Engineer: A helical tyrosine stands out in this site, touched by both CDR1 and CDR3 of the starting nanobody. The target is an addiction module antidote protein from the Terrabacteria group.

Target sequence: MTKMPEFQTEEYLKDDLDLQKEYINQLLNMYIEDGNIEAFLSALKPIIKLHGSITEFAKKTGINRTYFYKLFKNEVKPELPTIVLIIKNLGFDINFSLTHKLN

Starting nanobody: QVKLQQSGGGLVQPGGSLRLSCAASESIFKYSTAGWYRQAPGNQRELVATIKRKGKTNYADSVKGRFTISRDNAKNTVYLQMNNLEPGDTAVYYCNLERVIPGSGLVQYWGQGTQVTVSS

Predicted starting complex, target first:
């Protein structure tokens, strides 16, 4: 492969916070539909890399560095508060609302 | 499905002007870099101009100073103003929207194409 999708994604999203917000919103909706935490974390990684290295971002969140690496190696599954904490340290608030299912 | 609706184009004499338009849904246009490409018979499709969400533009050398790309985010429309047209500008012009989608990477949407013919 000449270029990795994650490198293209980083460059495309760089310096555009509104676009990063939309990207994360779409990613959250995809996770809600498929339950695939591995794909969620993999697709979130380009956004995290905009905040420095994975190691530097882990320090910013206060999440244990070893635990943080295990998350991205799919060796542990995050709890919801962990996902919320990561998104907050990316510069966004997260809010939930429910809608009725359509017939 | 998402459709890019192009308008404009036609036959014009050398030195003339045309304005191309391309409209899309807000959900795609809002998050996209917009651009124009062109393809003459027997040639590869080539970049003409792009405009990022925040307005930064880029032009092919062959059209600098003659063509202007702009976008109207309220109308979800990108424009190409073509001035001082030359026979070498004769081609089918394609609108392009490009965005990133989680898991899929860079995704492109293409318009149907609009013929521009410059001849006396």
């Amino acid at each position: 492969m000449t270029k990795m999708p994650e490198f293209q994604t980083e460059e495309y999203l760089k310096d555009d916070l509104d676009l990063q917000k939309e990207y994360i919103n779409q990613l959250l909706n995809m996770y809600i539909e498929d339950g695939n935490i591995e794909a969620f974390l993999s697709a979130l990684k380009p956004i995290i890399k905009l905040h420095g290295s994975i190691t530097e971002f882990a320090k910013k969140t206060g999440i244990n560095r070893t635990y943080f690496y295990k998350l991205f190696k799919n060796e542990v599954k995050p709890e919801l508060p962990t996902i919320v904490l990561i998104i907050k340290n990316l510069g966004f608030d997260i809010n939930f609302s429910l809608t009725h299912k359509l017939n | 499905q998402v459709k890019l609706q192009q308008s404009g184009g036609g036959l014009v004499q050398p030195g003339g002007s045309l304005r191309l338009s391309c409209a899309a849904s807000e959900s795609i246009f809002k998050y996209s870099t917009a651009g124009w490409y062109r393809q003459a018979p027997g040639n590869q499709r080539e970049l003409v101009a792009t405009i990022k969400r925040k307005g930064k533009t880029n032009y092919a050398d062959s059209v600098k100073g003659r063509f202007t790309i702009s976008r109207d985010n309220a109308k979800n429309t990108v424009y190409l103003q073509m001035n001082n047209l030359e026979p070498g500008d004769t081609a089918v012009y394609y609108c392009n929207l490009e965005r990133v989608i989680p898991g899929s990477g860079l995704v492109q949407y293409w318009g149907q194409g609009t013929q521009v013919t410059v001849s006396s």

Analyst: That is target Tyr12. All the structures here are model-generated, and the binding effects are predicted from those interfaces rather than measured. Each trial mutates the parent, meaning the best binder so far.

Engineer: True or false: Tyr31→Asn + Arg53→Gly would boost affinity.

Analyst: False; predicted affinity drops sharply. In the parent, Tyr31 of CDR1 lies against target Leu19 and Glu22, hydrogen-bonding to the latter, while Arg53 of CDR2 forms a salt bridge with target Asp16. The smaller replacements probably cannot reach those partners, but the variant has no reliable pose to inspect.

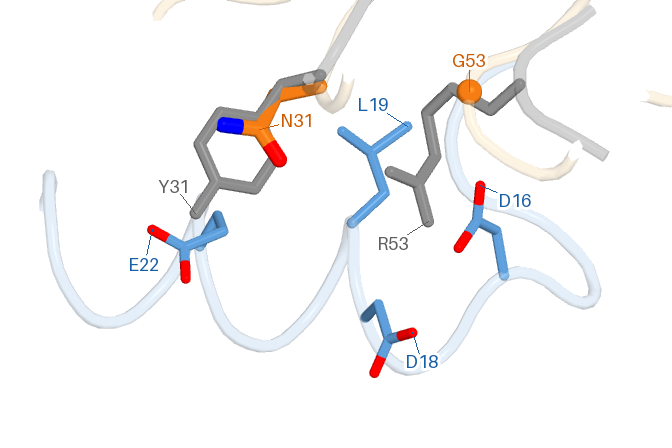
Tyr31→Asn + Arg53→Gly, with old side chains gray, new ones orange, and target Asp16, Leu19 and Glu22 blue. The close-ups each come from a single predicted structure, whose polar contacts are dashed; some don't hold up in repeat predictions, and the text doesn't count them.

Engineer: Is binding impaired by Tyr31→Phe + Pro102→Lys?

Analyst: Yes, the prediction is severe impairment. Binder Pro102, in CDR3, nestles against target Tyr23, Gln26, Leu27 and Met30. Lysine would bring charge to that largely nonpolar patch, and phenylalanine lacks the hydroxyl for hydrogen bonding. Either could matter, since the variant cannot be placed confidently.

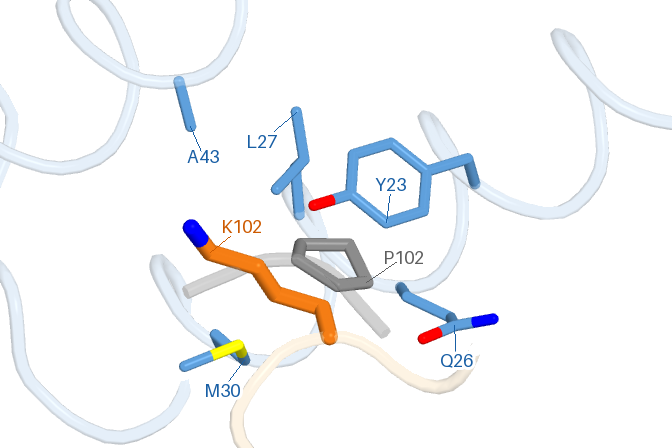
Pro102→Lys beside target Tyr23, Gln26, Leu27 and Met30.

Engineer: Characterise the binding outcome of Arg53→Lys + Gly103→Asp.

Analyst: Greatly impaired predicted binding, with no trustworthy pose. Lysine keeps the charge but may miss arginine's geometry at target Asp16. Binder Gly103 only grazes target Ala43, whose methyl group offers an aspartate no partner.

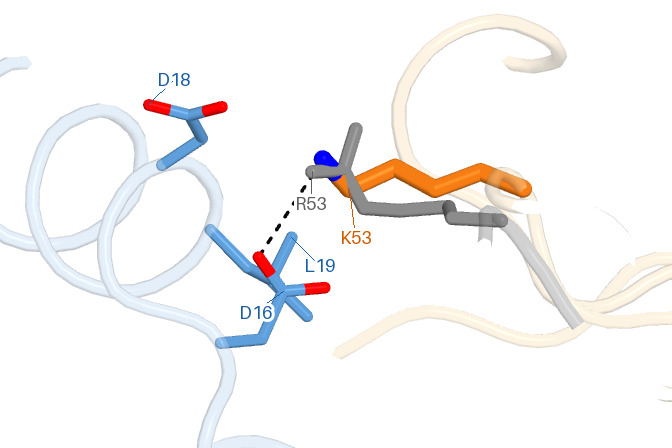
Arg53→Lys near target Asp16, Asp18 and Leu19.

Engineer: What does Arg53→Ser + Pro102→Tyr do to affinity?

Analyst: It reduces predicted affinity. Binder Tyr102 keeps proline's neighbours, reaches target Ala43 and adds a backbone hydrogen bond with target Gln26. However, binder Ser53 only brushes target Asp16 and Leu19, and polar contacts rearrange elsewhere. The lost salt bridge may outweigh the gains.

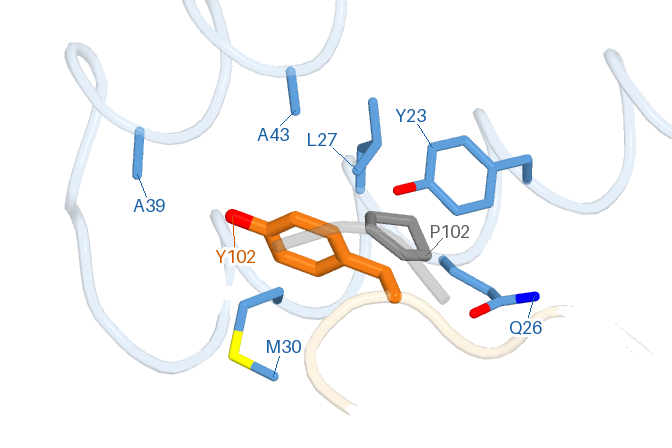
Pro102→Tyr among target Tyr23, Gln26, Leu27, Met30 and Ala43.

Engineer: True or false: Arg53→Lys + Val100→Asn would boost affinity.

Analyst: False; computed affinity falls steeply, and the binding mode is uncertain. Binder Val100 sits against target Thr9, Tyr12 and Tyr23, where a polar amide plausibly suits the rings less well. Lysine at binder position 53 may share the blame.

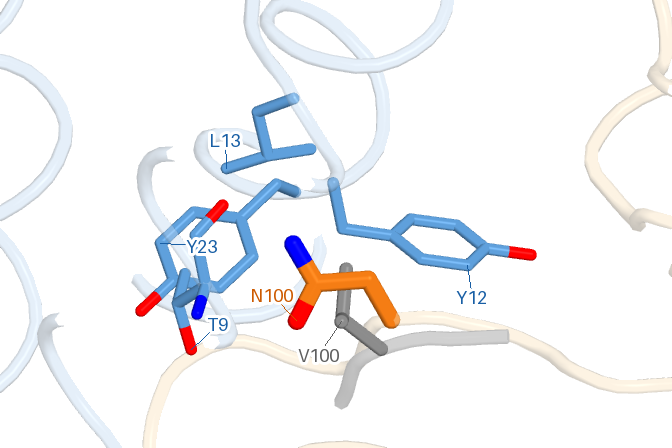
Val100→Asn laid onto the parent's pose, with target Thr9, Tyr12, Leu13 and Tyr23.

Engineer: Is binding impaired by Val100→Leu + Gly103→Leu?

Analyst: Not at all; predicted binding is enhanced, and this becomes the parent. Binder Leu100 keeps both target tyrosines and trades Thr9 for Leu13, while binder Leu103 covers target Ala39 and Ala43. The pose shifts: binder Leu106 meets target Phe7, and binder Arg99 exchanges its hydrogen bond to target Gln26 for a salt bridge with Glu22. Some contacts with target Tyr12 disappear. Better nonpolar coverage probably explains the gain, though neither leucine can be credited alone.

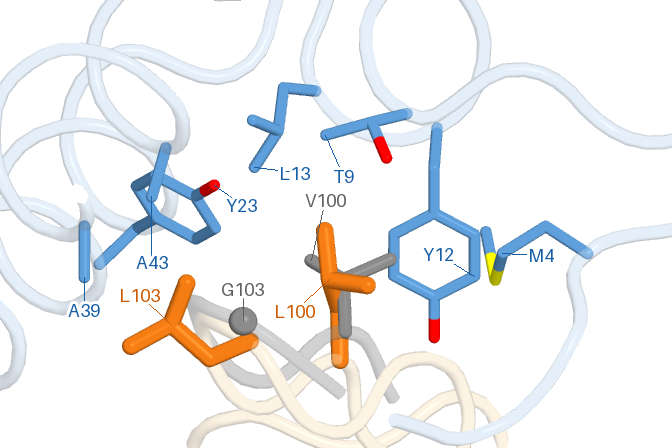
Val100→Leu + Gly103→Leu with target Tyr12, Leu13, Tyr23, Ala39 and Ala43.

Engineer: Characterise the outcome of Tyr31→Arg + Leu100→Ile.

Analyst: Impaired binding is predicted. In a shifted pose, binder Arg31 gains a salt bridge with target Glu22 as binder Arg99 loses its own, and the ring against target Leu19 is gone. Binder Ile100, branched nearer the backbone, touches target Thr9 instead of Leu13. The new charge pair seems merely to replace an old one.

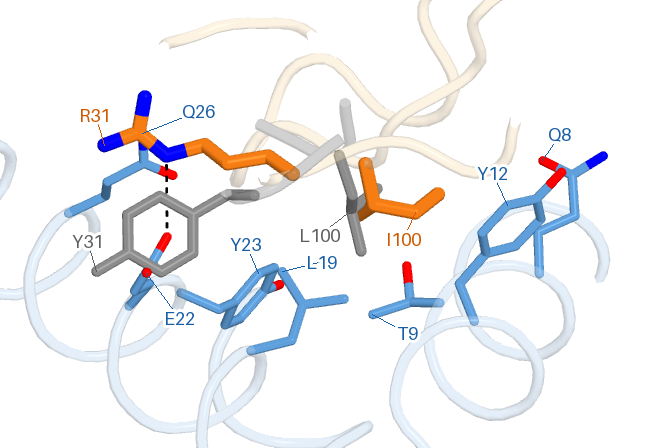
Tyr31→Arg + Leu100→Ile with target Thr9, Tyr12, Leu19, Glu22 and Tyr23.

Engineer: What does Arg53→Ser + Leu106→Asp do to affinity?

Analyst: It greatly reduces expected affinity, leaving no dependable pose. Serine cannot form the salt bridge with target Asp16, and aspartate puts charge where binder Leu106 rests against target Phe7 and Tyr12. Both look costly.

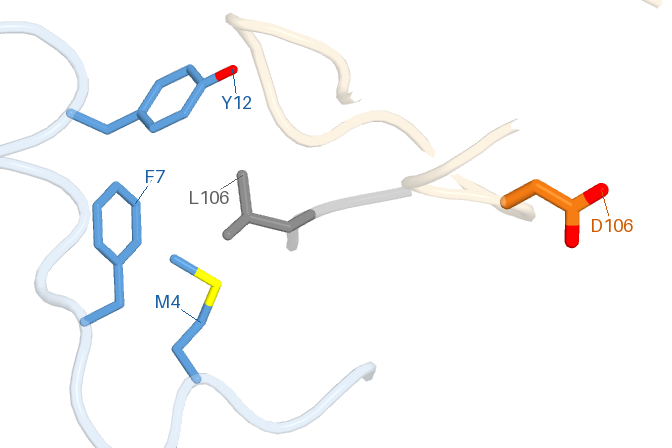
Leu106→Asp laid onto the parent's pose, near target Met4, Phe7 and Tyr12.

Engineer: True or false: Leu100→Met + Leu106→Gly would boost affinity.

Analyst: False; modelled affinity goes down. Binder Met100 touches target Phe7, Thr9 and both tyrosines but leaves Leu13, and binder Gly106 makes no lasting contact. New polar contacts, including a salt bridge from binder Lys52 to target Glu11, apparently fail to offset the lost leucines and hydrogen bonds.

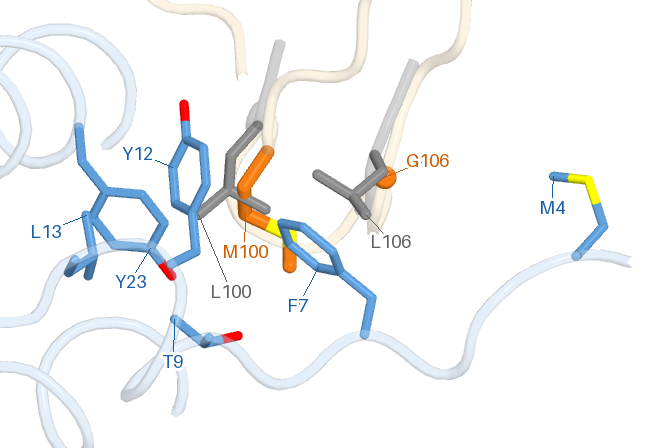
Leu100→Met + Leu106→Gly with target Phe7, Thr9, Tyr12, Leu13 and Tyr23.

Engineer: Is binding impaired by Arg53→Glu + Glu98→Met?

Analyst: Yes, heavily in the prediction, and no clear pose emerges. Glutamate would face target Asp16, probably turning attraction into repulsion. Binder Glu98 has a backbone hydrogen bond with target Tyr12, which says little about methionine's effect.

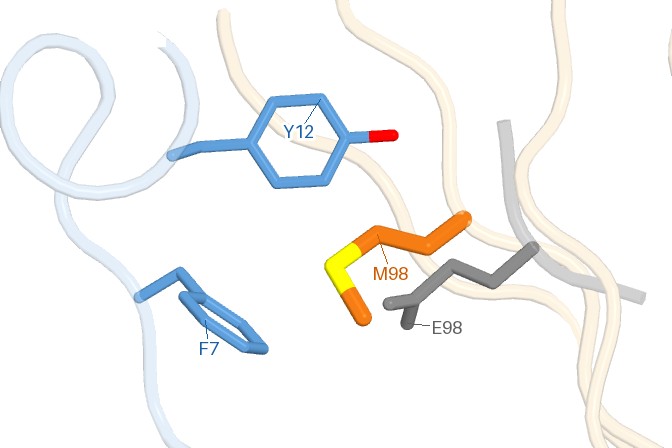
Glu98→Met near target Phe7 and Tyr12.

Engineer: Characterise the outcome of Arg53→Tyr + Gly105→His.

Analyst: Weaker predicted binding. Binder Tyr53 hydrogen-bonds to target Asp16 and the Leu19 backbone, and binder His105 reaches target Pro5 and Thr9, where glycine has no stable contact. Binder Lys54 gains a salt bridge with target Asp18, but the one with Asp16 goes, as does binder Leu106's contact with target Phe7. Those losses may count for more than the additions.

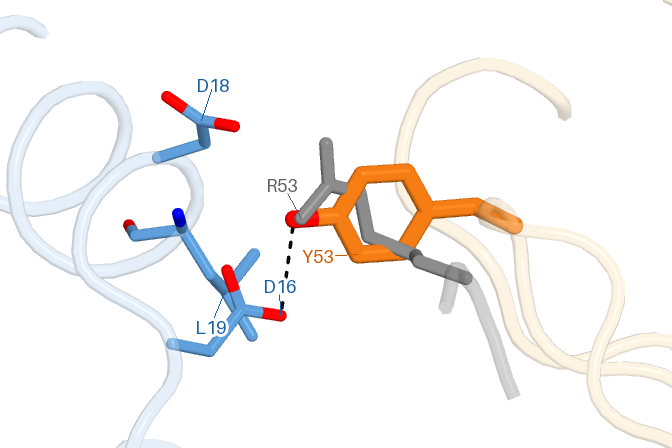
Arg53→Tyr beside target Asp16, Asp18 and Leu19.

Engineer: What does Tyr31→Arg + Gly105→Glu do to affinity?

Analyst: It lowers computed affinity drastically, with no credible pose. The ring against target Leu19 and Glu22 is removed again, and replacing glycine may restrict the CDR3 loop, but contacts cannot explain the size of the drop.

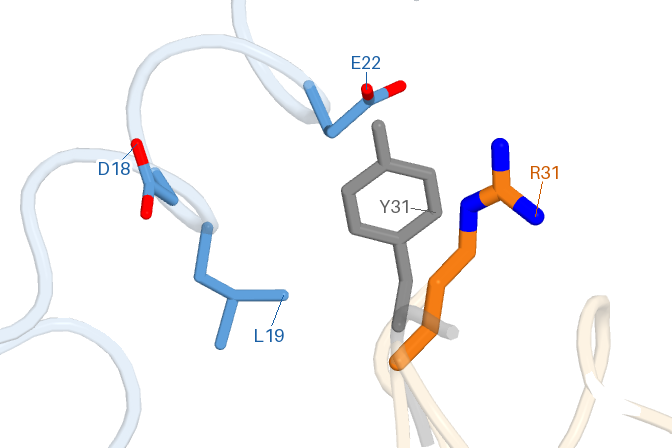
Tyr31→Arg near target Asp18, Leu19 and Glu22.

Engineer: True or false: Tyr31→Trp + Leu100→Asn would boost affinity.

Analyst: False; predicted affinity declines. Binder Trp31 keeps tyrosine's neighbours and adds target Asp18. Binder Asn100 hydrogen-bonds to target Thr9 and still touches Tyr12, but abandons Leu13 and Tyr23. That lost nonpolar contact looks the likelier cause, although the trial does not isolate it.

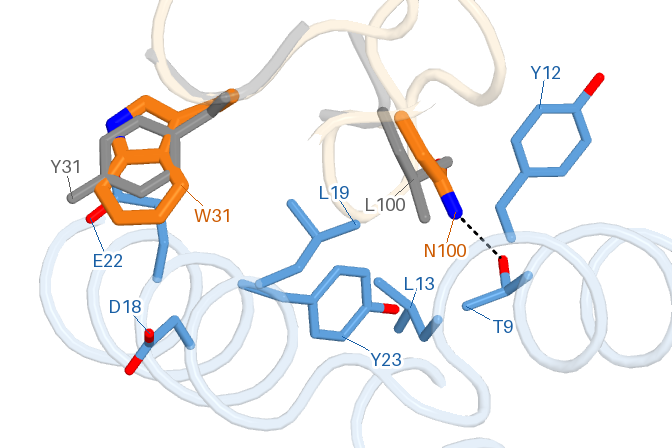
Tyr31→Trp + Leu100→Asn with target Thr9, Tyr12, Leu13, Leu19, Glu22 and Tyr23.

Engineer: Is binding impaired by Arg99→Val + Leu100→Val?

Analyst: Yes, modelled binding is impaired. Binder Val99 gives up the salt bridge with target Glu22 and scarcely meets Tyr12, while binder Val100 contacts target Thr9 rather than Leu13. Both side chains may be too short.

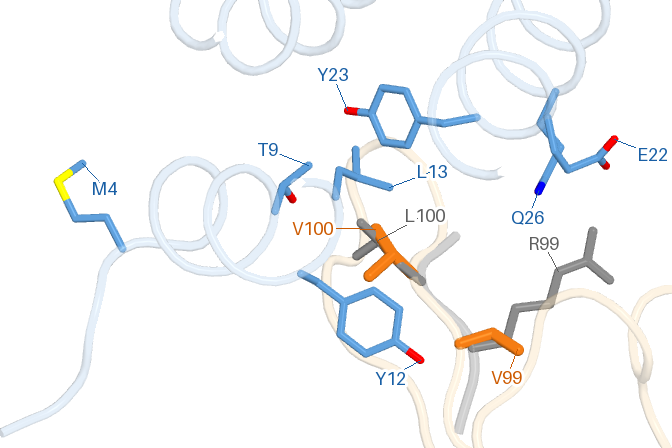
Arg99→Val + Leu100→Val with target Thr9, Tyr12, Leu13, Glu22 and Tyr23.

Engineer: Characterise the outcome of Lys52→Ala + Arg99→Tyr.

Analyst: Improved predicted binding, so both mutations enter the parent. Binder Tyr99 replaces the salt bridge by lying along target Glu22 and Gln26 and hydrogen-bonding to both. Binder Arg53 gains contact with target Leu19, and binder Leu100 gains a backbone hydrogen bond with target Gln26, while binder Glu98 loses its bond with target Tyr12. Neither residue at binder position 52 makes steady contact, so tyrosine's ring and hydroxyl are the more plausible explanation, though alanine could help indirectly.

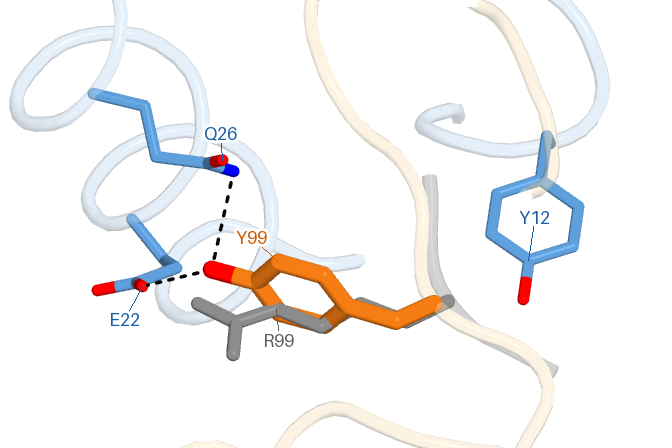
Arg99→Tyr beside target Tyr12, Glu22 and Gln26.

Engineer: What does Glu98→Leu + Leu100→Val do to affinity?

Analyst: It reduces predicted affinity sharply. Binder Leu98 settles against target Phe7 and Tyr12, but binder Val100 loses leucine's reach to target Phe7 and Leu13. With contacts also gained elsewhere, the interface does not fully explain so large a fall.

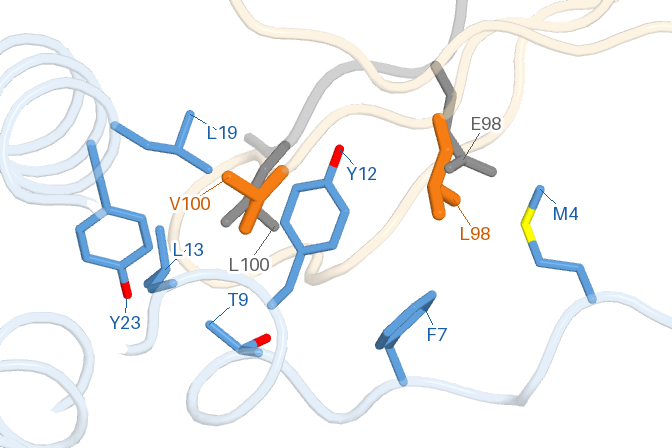
Glu98→Leu + Leu100→Val with target Phe7, Tyr12, Leu13 and Tyr23.

Engineer: Which design is best overall?

Analyst: The one carrying Lys52→Ala + Arg99→Tyr + Val100→Leu + Gly103→Leu. Its predicted binding is far better than the starting nanobody's, with moderate confidence in the interface.

Final sequence: QVKLQQSGGGLVQPGGSLRLSCAASESIFKYSTAGWYRQAPGNQRELVATIARKGKTNYADSVKGRFTISRDNAKNTVYLQMNNLEPGDTAVYYCNLEYLIPLSGLVQYWGQGTQVTVSS

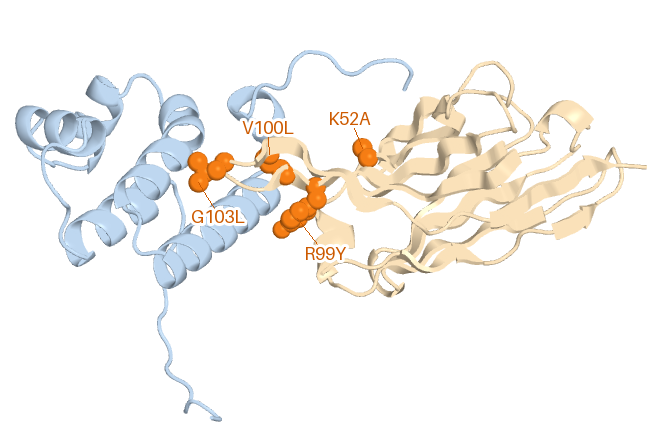
The final complex, with the target pale blue, the binder pale orange and side chains that differ from the start as orange spheres.

Engineer: What does this target want from a binder?

Analyst: The predictions favor a nonpolar CDR3 surface. That means binder Leu100 against target Phe7, Tyr12, Leu13 and Tyr23; binder Pro102 against target Tyr23, Gln26, Leu27 and Met30; binder Leu103 over target Ala39 and Ala43; and binder Leu106 beside target Phe7 and Tyr12. Around it, they favor binder Arg53 paired with target Asp16, binder Tyr31's ring against target Leu19 and Glu22, and binder Tyr99 hydrogen-bonding to target Glu22 and Gln26.

Because the mutations come in pairs, each preference is an inference. Still, every variant that replaces binder Tyr31, Arg53, Leu100, Pro102 or Leu106 fares worse. The predictions argue against putting charge on the nonpolar patches, shortening the side chain at binder position 100, or trading the salt bridge with target Asp16 for extra contacts elsewhere.